A nanobody against a bacterial FAS1-like dehydratase domain

The surface this nanobody covers has two parts. One is a stretch of helices and loops, rich in phenylalanine and dotted with charged side chains. The other is the edge of a beta strand, whose backbone is available for hydrogen bonding. Both belong to the target, a bacterial FAS1-like dehydratase domain-containing protein. All structures and binding effects described here are computed, and none has been measured.

Target sequence: MIDRSFIGHVFDPFTVEVEKGRIRFFARTIGETNPVFTDEAAARAAGYASLPLPPTQLFCLEMDGPDPFLFFNRLGLDFARLLHGEQSFAYQRVVCAGERLTFTQTVADIYDKKNGALEFVLRETAVDDEAGRRVADLKSTLVIRNG

Starting nanobody: EVQLVESGGGLVQAGGSLRLFCAASGFTSDNYRSAWLRQAPGKRREWVADISDDGSTYYADSVKDRFTISRDNAKNTVSLQMNSLKPEDTAIYFCARREYTPRRRPVVTIKWNIYWGQGTQVTVSS

Structure prediction before any mutation:
Amino acid sequence: MIDRSFIGHVFDPFTVEVEKGRIRFFARTIGETNPVFTDEAAARAAGYASLPLPPTQLFCLEMDGPDPFLFFNRLGLDFARLLHGEQSFAYQRVVCAGERLTFTQTVADIYDKKNGALEFVLRETAVDDEAGRRVADLKSTLVIRNG
Amino acid sequence: EVQLVESGGGLVQAGGSLRLFCAASGFTSDNYRSAWLRQAPGKRREWVADISDDGSTYYADSVKDRFTISRDNAKNTVSLQMNSLKPEDTAIYFCARREYTPRRRPVVTIKWNIYWGQGTQVTVSS
Repeated sequence: MIDRSFIGHVFDPFTVEVEKGRIRFFARTIGETNPVFTDEAAARAAGYASLPLPPTQLFCLEMDGPDPFLFFNRLGLDFARLLHGEQSFAYQRVVCAGERLTFTQTVADIYDKKNGALEFVLRETAVDDEAGRRVADLKSTLVIRNG
Repeated sequence: EVQLVESGGGLVQAGGSLRLFCAASGFTSDNYRSAWLRQAPGKRREWVADISDDGSTYYADSVKDRFTISRDNAKNTVSLQMNSLKPEDTAIYFCARREYTPRRRPVVTIKWNIYWGQGTQVTVSS
């Protein structure tokens, strides 16, 4: 059973730059045909400062931190039992290439179901711009099957 | 059935090199991240290297400049070139793969899965 005293723990924040090349690559990989995601002139004509970040790409950027498994290791999660998760995104605004985003991860909850056969960890991540303004809130629910 | 299988481990002298491979079968998406982690006896599993879906790479400080992670989507493999090996690199090395279904819209919930290989032993003798 995961130690519930970790509820409320805040990890050291980390910063990721939003890069045009990564946006173009991600858009092409998912079959996105809207030119605002690949053509900077089209993006600016549509009113964006640069290429807008596709919504689900924040999932990838959150994993760019200096130790993408620190969260699991700090909680002592058994990697053999961590099978899946769910990630939700709540955006306050569109993020564009060239911005630097700071990610702050918190253990929001730890709970079990089916008498400990399933354990759940809720991670909340605040995503802030360089001015300290919230651009997105992320929630990740990790599911651990014990038996 | 999805499966990850590590290979390329073995016994090597300090200062030597090994190349590990992670072969993936049953996976259909290029939208994934892969990682190498390692676990020495009595130690926690520690992260070693990570490669994103766009090919960007990240390394733990302890292996930076000695190890190189790469991916080959055509062969559905991820590899770890390990140079200048030290006795403290001795561990079971595991590959991990996180897959997700990307979406375009701002109010999006995605599900993701993590898969693990069985591990391959690397032993570095002095």

Residues are numbered sequentially along each chain, not by an antibody scheme. In the starting model, the binder's CDR3 loop pairs with the target strand from Leu83 to Phe89 and reaches across to the helix carrying Phe59. The binder's framework covers target Phe69 and Phe79, while CDR1 and CDR2 meet target Arg22 and Asp64. Each trial swaps one or more binder residues in the reference, meaning the best design so far, and is judged against it. The starting nanobody is the first reference.

Trial 1 makes two swaps, Asp30 to Ser in CDR1 and Ile110 to Val in CDR3. Asp30 only grazes target Thr29, while Ile110 rests against target Phe59 and Phe89 and shares a backbone hydrogen bond with Gln87. Computed binding goes up, and both swaps enter the reference. Ser30 has no lasting contact. Val110 keeps the backbone bond and sits against target Thr56 and Phe89. Elsewhere, binder Tyr58 gains a hydrogen bond to target Arg22, and binder Asp50 leaves target Pro68. Valine suits a strand and may fit this spot more easily than isoleucine, but the gain cannot be assigned to either swap alone.

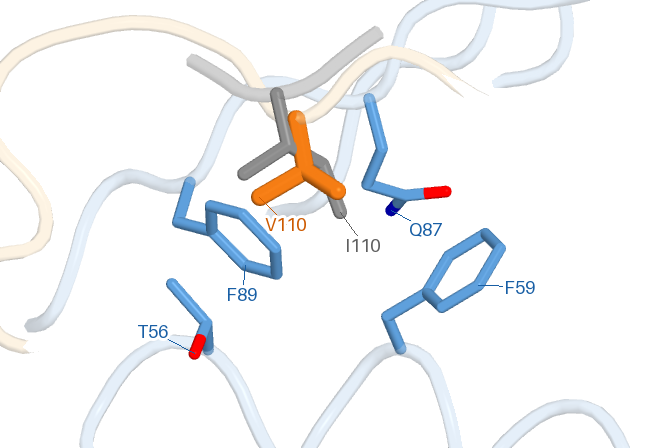
Ile110 to Val, with the old side chain in gray, the new one in orange, and target Thr56, Phe59, Gln87 and Phe89 in blue. In every panel, a dashed line is a polar contact in that particular model; only those that persist from model to model count as bonds in the text.

Trial 2 swaps Tyr100 to Leu in CDR3, where the tyrosine lies against Phe59 and Cys60 on a target helix. Predicted affinity is much lower, and the reference keeps its tyrosine. The variant has no reliable placement on the target, so its contacts cannot be read. Leucine is hydrophobic too, which suggests that this site needs the reach or flat face of the ring as well.

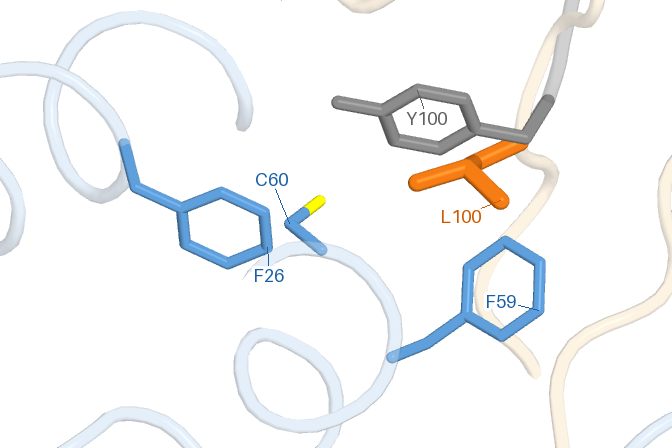
Tyr100 to Leu, beside target Phe26, Phe59 and Cys60.

Trial 3 changes Trp112 to Thr. This CDR3 tryptophan touches target Phe59, His84, Gly85 and Leu142, and its backbone hydrogen-bonds to that of Gly85. The result is a large predicted loss, and the swap is dropped. The model does not settle on a trustworthy complex. Threonine is comfortable in strands, but it is probably too small and polar to fill the space between the target's strand and helix.

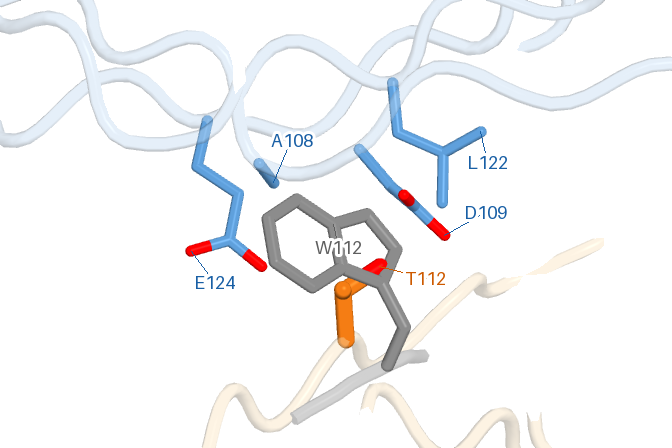
Trp112 to Thr, with the old binder overlaid on the variant's pose and target Ala108, Asp109, Leu122 and Glu124 drawn.

In trial 4 the swap is Tyr100 to Ser, again replacing the ring that meets target Phe59 and Cys60. Predicted binding is far weaker, so Tyr100 stays. The bound arrangement is too uncertain to describe. Serine offers a hydroxyl and leucine offers hydrophobic bulk, yet neither substitutes for tyrosine, so the aromatic ring is the likely requirement.

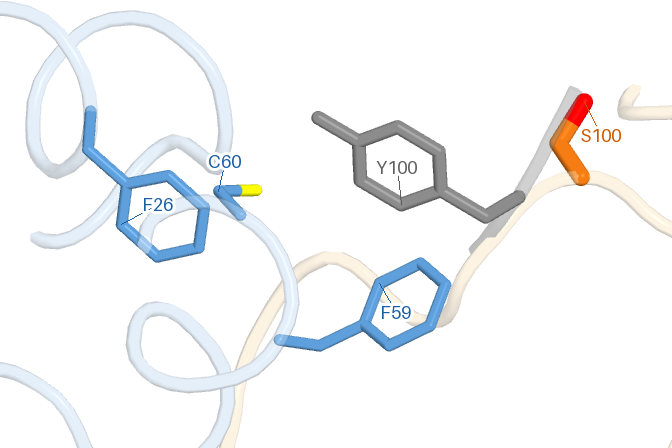
Tyr100 to Ser, shown with target Phe26, Phe59 and Cys60.

Trial 5 takes Asn113 to Pro, at a CDR3 position that only brushes target Leu83 and His84. Computed binding goes down sharply, and the reference is unchanged. No dependable pose emerges. The cause may lie in the backbone, since position 113 falls within the stretch that runs alongside the target strand. Proline lacks an amide hydrogen and restricts backbone angles, so it could distort that stretch even where the old side chain does little.

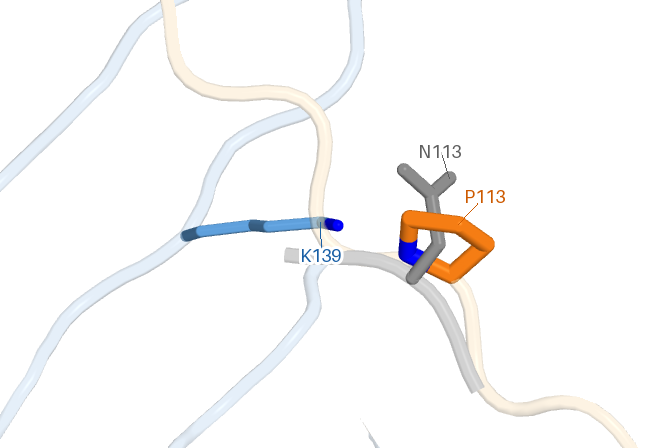
Asn113 to Pro, with the old binder superimposed on the variant's pose and target Lys139 drawn.

Trial 6 swaps Trp112 to Phe, replacing the indole that contacts target Phe59, His84, Gly85 and Leu142. Predicted affinity increases greatly, and Phe112 is carried forward. It holds on to target Phe59, Gly85 and Leu142, preserves the backbone bond, and touches Glu86 in place of His84. Other parts of CDR3 gain contacts too: Pro102 with target Thr56, Val108 with target Pro55, and Arg104 through a salt bridge to target Glu32. Taken with the threonine result, this suggests a site that needs a sizeable nonpolar group, with a single ring letting the loop seat better than a double one.

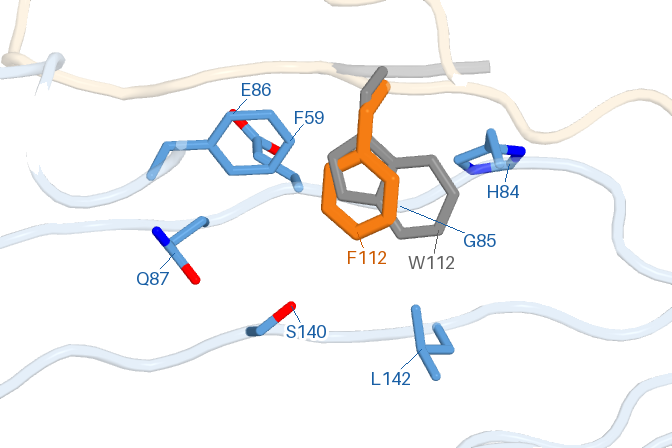
Trp112 to Phe, among target Phe59, His84, Gly85, Glu86 and Leu142.

Trial 7 changes Tyr58 to Met in CDR2. The tyrosine hydrogen-bonds to target Arg22 and Asp64 and also leans on Asp64. Predicted binding is stronger, and this variant becomes the reference. Met58 makes neither hydrogen bond, lying instead against target Asp64 and Pro68. A flexible nonpolar chain may match the proline surface better, and hydrogen bonds that compete with water can be cheap to give up.

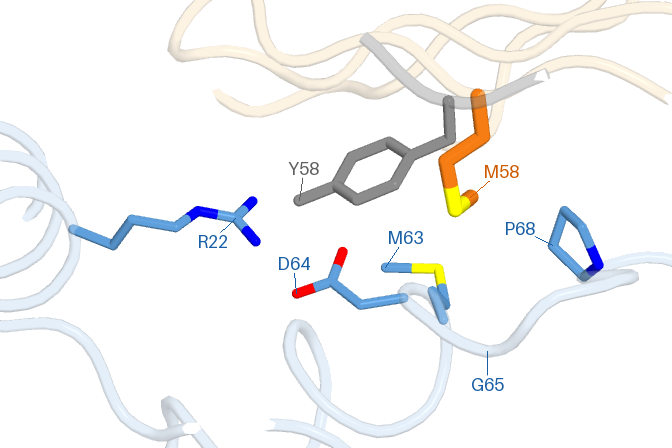
Tyr58 to Met, near target Arg22, Asp64 and Pro68.

Trial 8 swaps Ala35 to Val in CDR1, where the alanine's methyl group meets target Phe69. Predicted affinity decreases steeply, and alanine is retained. The model cannot place this variant with confidence. A plausible reading is that the small side chain leaves room for the target's ring, and a branched one takes that room away.

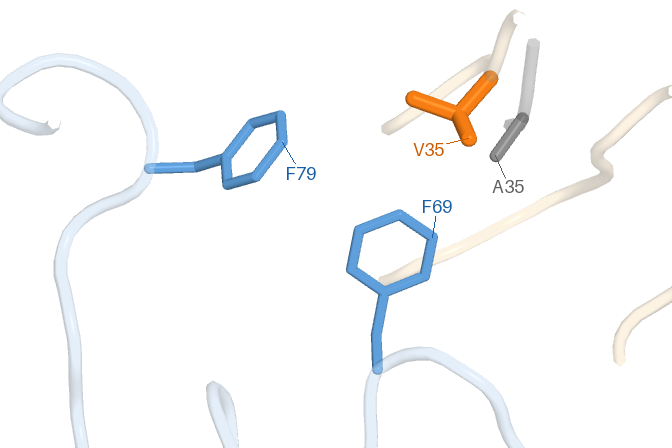
Ala35 to Val, with target Phe69 and Phe79.

In trial 9, Asp53 to Lys replaces a CDR2 residue that rests on target Phe25. A large predicted loss follows, and the swap is set aside. There is no reliable pose to inspect, and the old contact does not explain the result by itself. One possibility is that a long, positive side chain is unwelcome near target Arg22, which pairs with the neighboring binder residue Asp54.

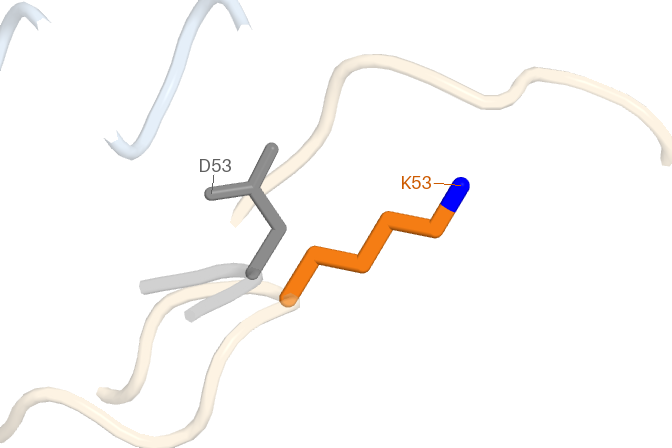
Asp53 to Lys, with the old binder overlaid on the variant's pose and no target residue near enough to draw.

Trial 10 takes Tyr115 to Leu at the end of CDR3, where the tyrosine has no persistent contact with the target. Computed binding is essentially unchanged, and the reference stays as it is. Leu115 likewise finds no steady partner, although the hydrogen bond from binder Thr109 to target Glu86 disappears. The position probably tolerates the swap because its side chain contributes little to the interface.

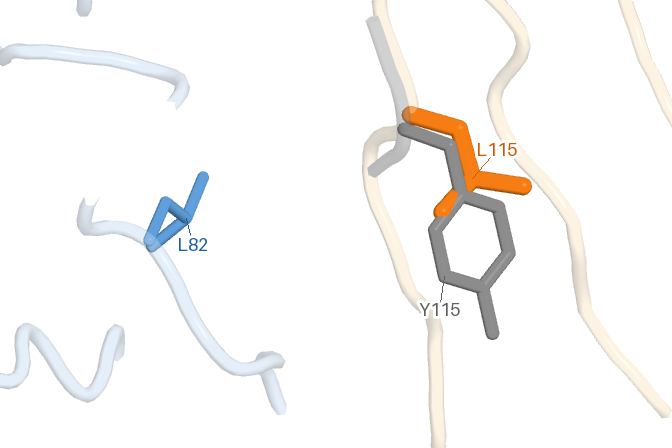
Tyr115 to Leu, shown with target Leu82.

Trial 11 combines Arg103 to Ser with Val110 to His, both in CDR3. Arg103 makes only glancing contact with target Thr56. Val110, in the current reference, nestles among target Thr56, Phe59 and Phe89 and bonds to the backbone of Gln87. Predicted affinity is far lower, and neither swap is kept. The modelled complex is too uncertain to yield contacts. A larger, more polar histidine could be a poor fit for that mostly hydrophobic niche, but its effect cannot be separated from the loss of the arginine.

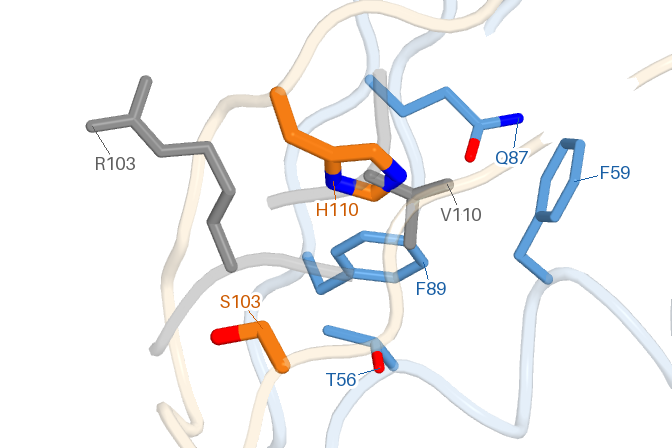
The Val110 to His and Arg103 to Ser variant, with target Thr56, Phe59, Gln87 and Phe89.

Trial 12 swaps Lys111 to Asp in CDR3, where the lysine lies along target Glu86. Computed binding goes down by a wide margin, so Lys111 remains. Asp111 puts its negative charge close to that of Glu86, and binder Thr109 loses its hydrogen bond to the same glutamate. A backbone bond gained between binder Val108 and target Phe89 does not compensate. The likely cost is the exchange of a complementary charge for a repelling one.

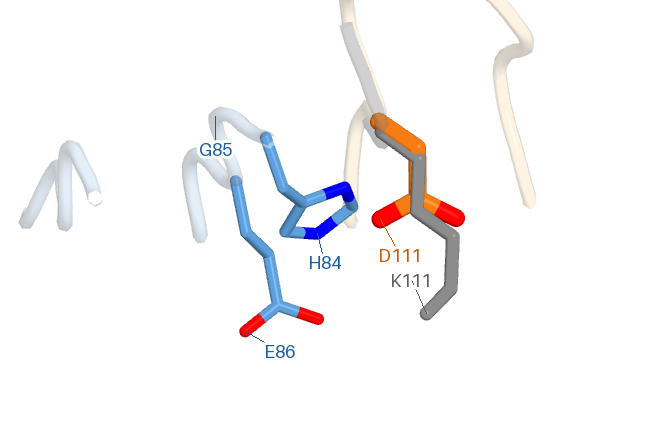
Lys111 to Asp, beside target His84, Gly85 and Glu86.

Trial 13 changes Arg33 to His in CDR1. The arginine forms a salt bridge with target Asp64, touches Met63 and hydrogen-bonds to its backbone, while sitting near the like charge of target Arg22. Predicted binding is much weaker, and the reference keeps Arg33. His33 retains only the packing against Met63. Binder Leu37 also loses target Phe69, though binder Asp54, Arg98 and Val108 pick up contacts. The arginine's reach and polar bonds appear to be worth more than relief from the nearby positive charge.

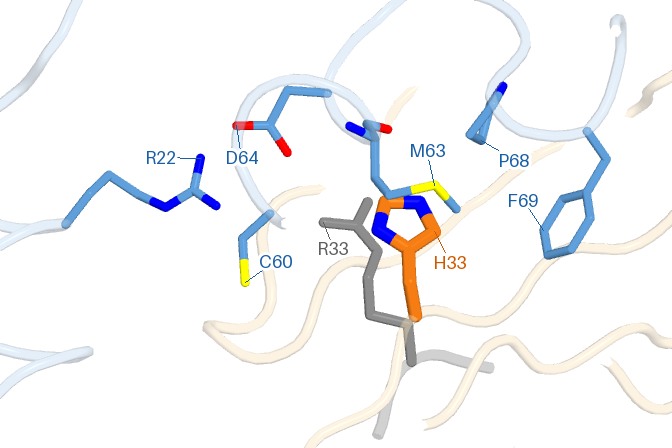
Arg33 to His, with target Arg22, Met63 and Asp64 among the residues drawn.

Trial 14 pairs Val108 to Pro with Thr109 to Ser in CDR3. Val108 touches target Pro55 and Phe89, while Thr109 lies against target Glu86 and Ser88 and hydrogen-bonds to Glu86. The pair brings a large predicted loss and is discarded. No convincing pose is found. Both swaps remove beta-branched residues, which favor an extended backbone, so pairing with the target strand may suffer. Either swap or both could be responsible.

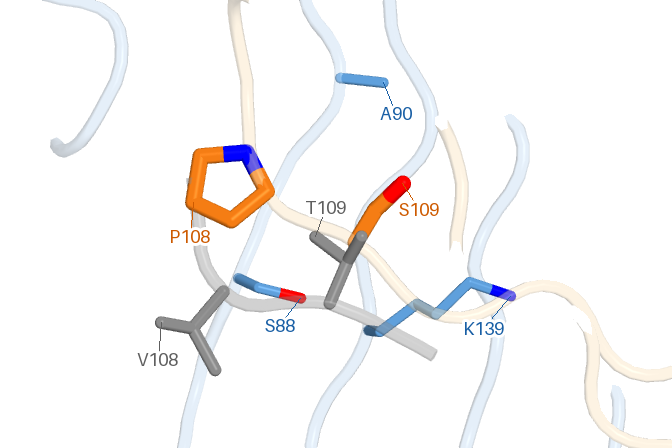
Val108 to Pro and Thr109 to Ser, with the old binder superimposed on the variant's pose and target Ser88, Ala90 and Lys139 drawn.

In trial 15 the swap is Pro102 to Leu, at a CDR3 position that contacts target Ile30 and Thr56. Predicted affinity decreases markedly, and proline stays. Leu102 keeps both contacts and adds target Phe26, but binder Asp53 comes away from target Phe25, and binder Thr109 from target Glu86. Proline's rigidity may hold the loop in a shape that serves the wider interface, which extra local packing cannot replace.

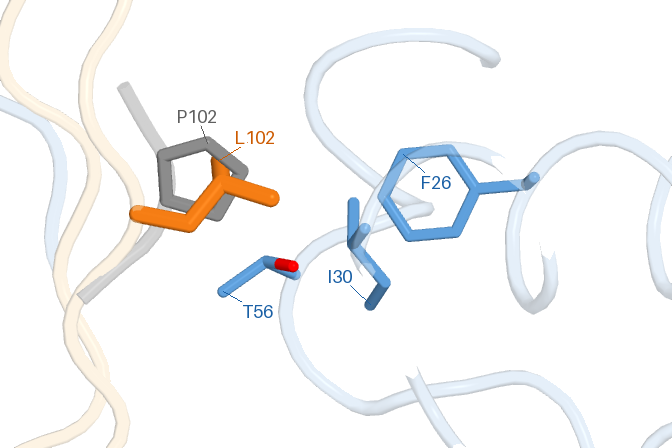
Pro102 to Leu, next to target Phe26, Ile30 and Thr56.

Trial 16 takes Lys111 to His, replacing the side chain that runs beside target Glu86. Predicted affinity is much lower, and the swap is not carried forward. His111 turns to target His84 and hydrogen-bonds to the backbone of Gly85, and the whole binder shifts. Its Asn31 and Asp53 gain contacts on the target helix bearing Phe26, Thr29 and Ile30, while its Ala35 and Leu37 lose target Phe69. Histidine is mostly neutral, so together with the aspartate result this suggests that avoiding repulsion is not enough, and that the long, positive lysine itself helps.

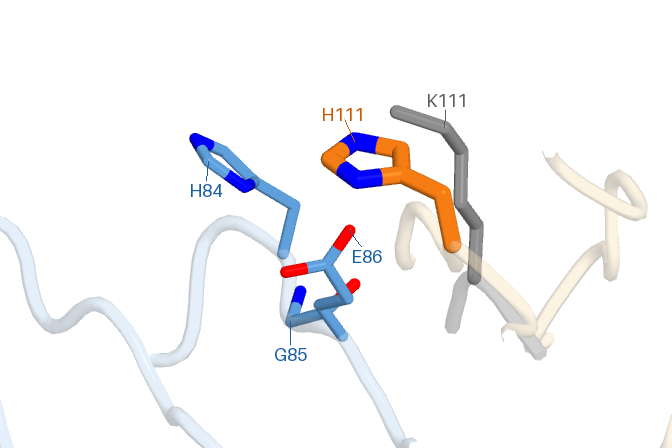
Lys111 to His, shown with target His84, Gly85 and Glu86.

Trial 17 swaps Thr109 to Gln and Lys111 to Tyr. Both old residues touch target Glu86, and the threonine also hydrogen-bonds to it and contacts target Ser88. Computed binding goes down heavily, leaving the reference in place. The variant's position on the target is unresolved. Changing both partners of Glu86 is a plausible cause and agrees with the other results at position 111, but this trial isolates neither swap.

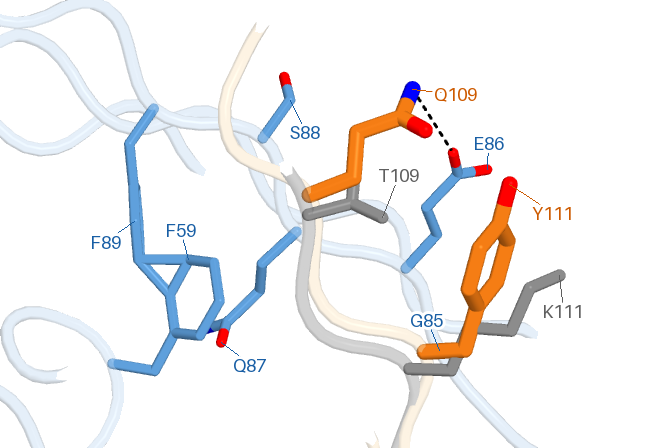
Thr109 to Gln and Lys111 to Tyr, with target Phe59 and the strand from Gly85 to Phe89.

Trial 18 changes Ala96 to Leu at the base of CDR3, where the alanine touches target Phe69. Predicted binding is far weaker, and Ala96 is kept. Leu96 has no stable target contact. In the binder's framework, Leu37 trades target Phe69 for Phe79 and Trp116 gains target Ala80, while Arg45 loses its backbone hydrogen bond to target Asn73 and Trp47 leaves target Pro66. As at position 35, added bulk probably crowds the space that receives Phe69.

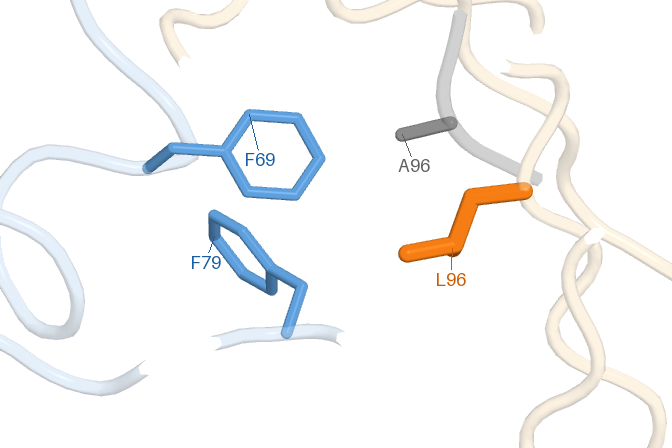
Ala96 to Leu, with target Phe69 and Phe79.

The best design overall is the reference set in trial 7, which carries Asp30 to Ser, Tyr58 to Met, Ile110 to Val and Trp112 to Phe. Its predicted affinity is far higher than that of the starting nanobody, and its interface is modelled with confidence.

Final nanobody: EVQLVESGGGLVQAGGSLRLFCAASGFTSSNYRSAWLRQAPGKRREWVADISDDGSTMYADSVKDRFTISRDNAKNTVSLQMNSLKPEDTAIYFCARREYTPRRRPVVTVKFNIYWGQGTQVTVSS

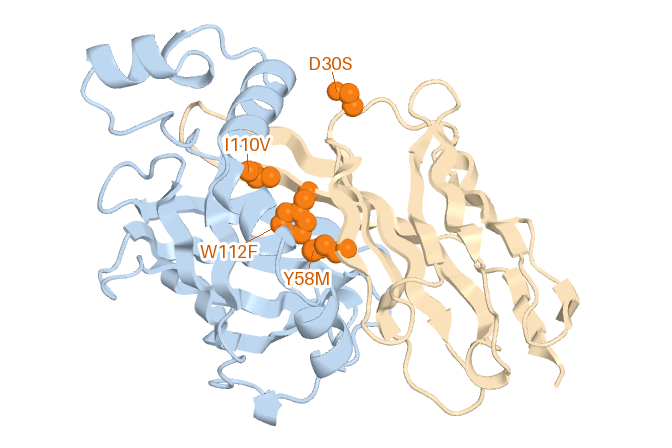
The whole final complex, with the target in pale blue, the binder in pale orange, and the side chains that differ from the start as orange spheres.

Along the target's strand edge, the predictions favor an extended CDR3 that makes backbone hydrogen bonds to target Gly85 and Gln87. On the side facing target Phe59, they favor hydrophobic groups of the right size: phenylalanine at binder position 112, well ahead of tryptophan or threonine, and tyrosine at 100. Valine fits at 110, though its gain is seen only alongside Ser30. Beside target Glu86 they favor binder Lys111, with Val108 and Thr109 continuing the strand and Pro102 probably shaping the loop.

Over the helices and loops, the predictions favor alanine at binder positions 35 and 96, leaving room for target Phe69 next to binder Leu37 and Trp47. Around target Asp64 they favor binder Arg33 for its salt bridge and Met58 for packing that extends to target Pro68. Binder position 115 accepts leucine with little predicted effect. The changes to avoid, on these predictions, are added bulk around target Phe69, removal of the ring at binder 100 or 112, proline at 113, leucine at 102, loss of the positive side chain at 33 or 111, and lysine in place of Asp53.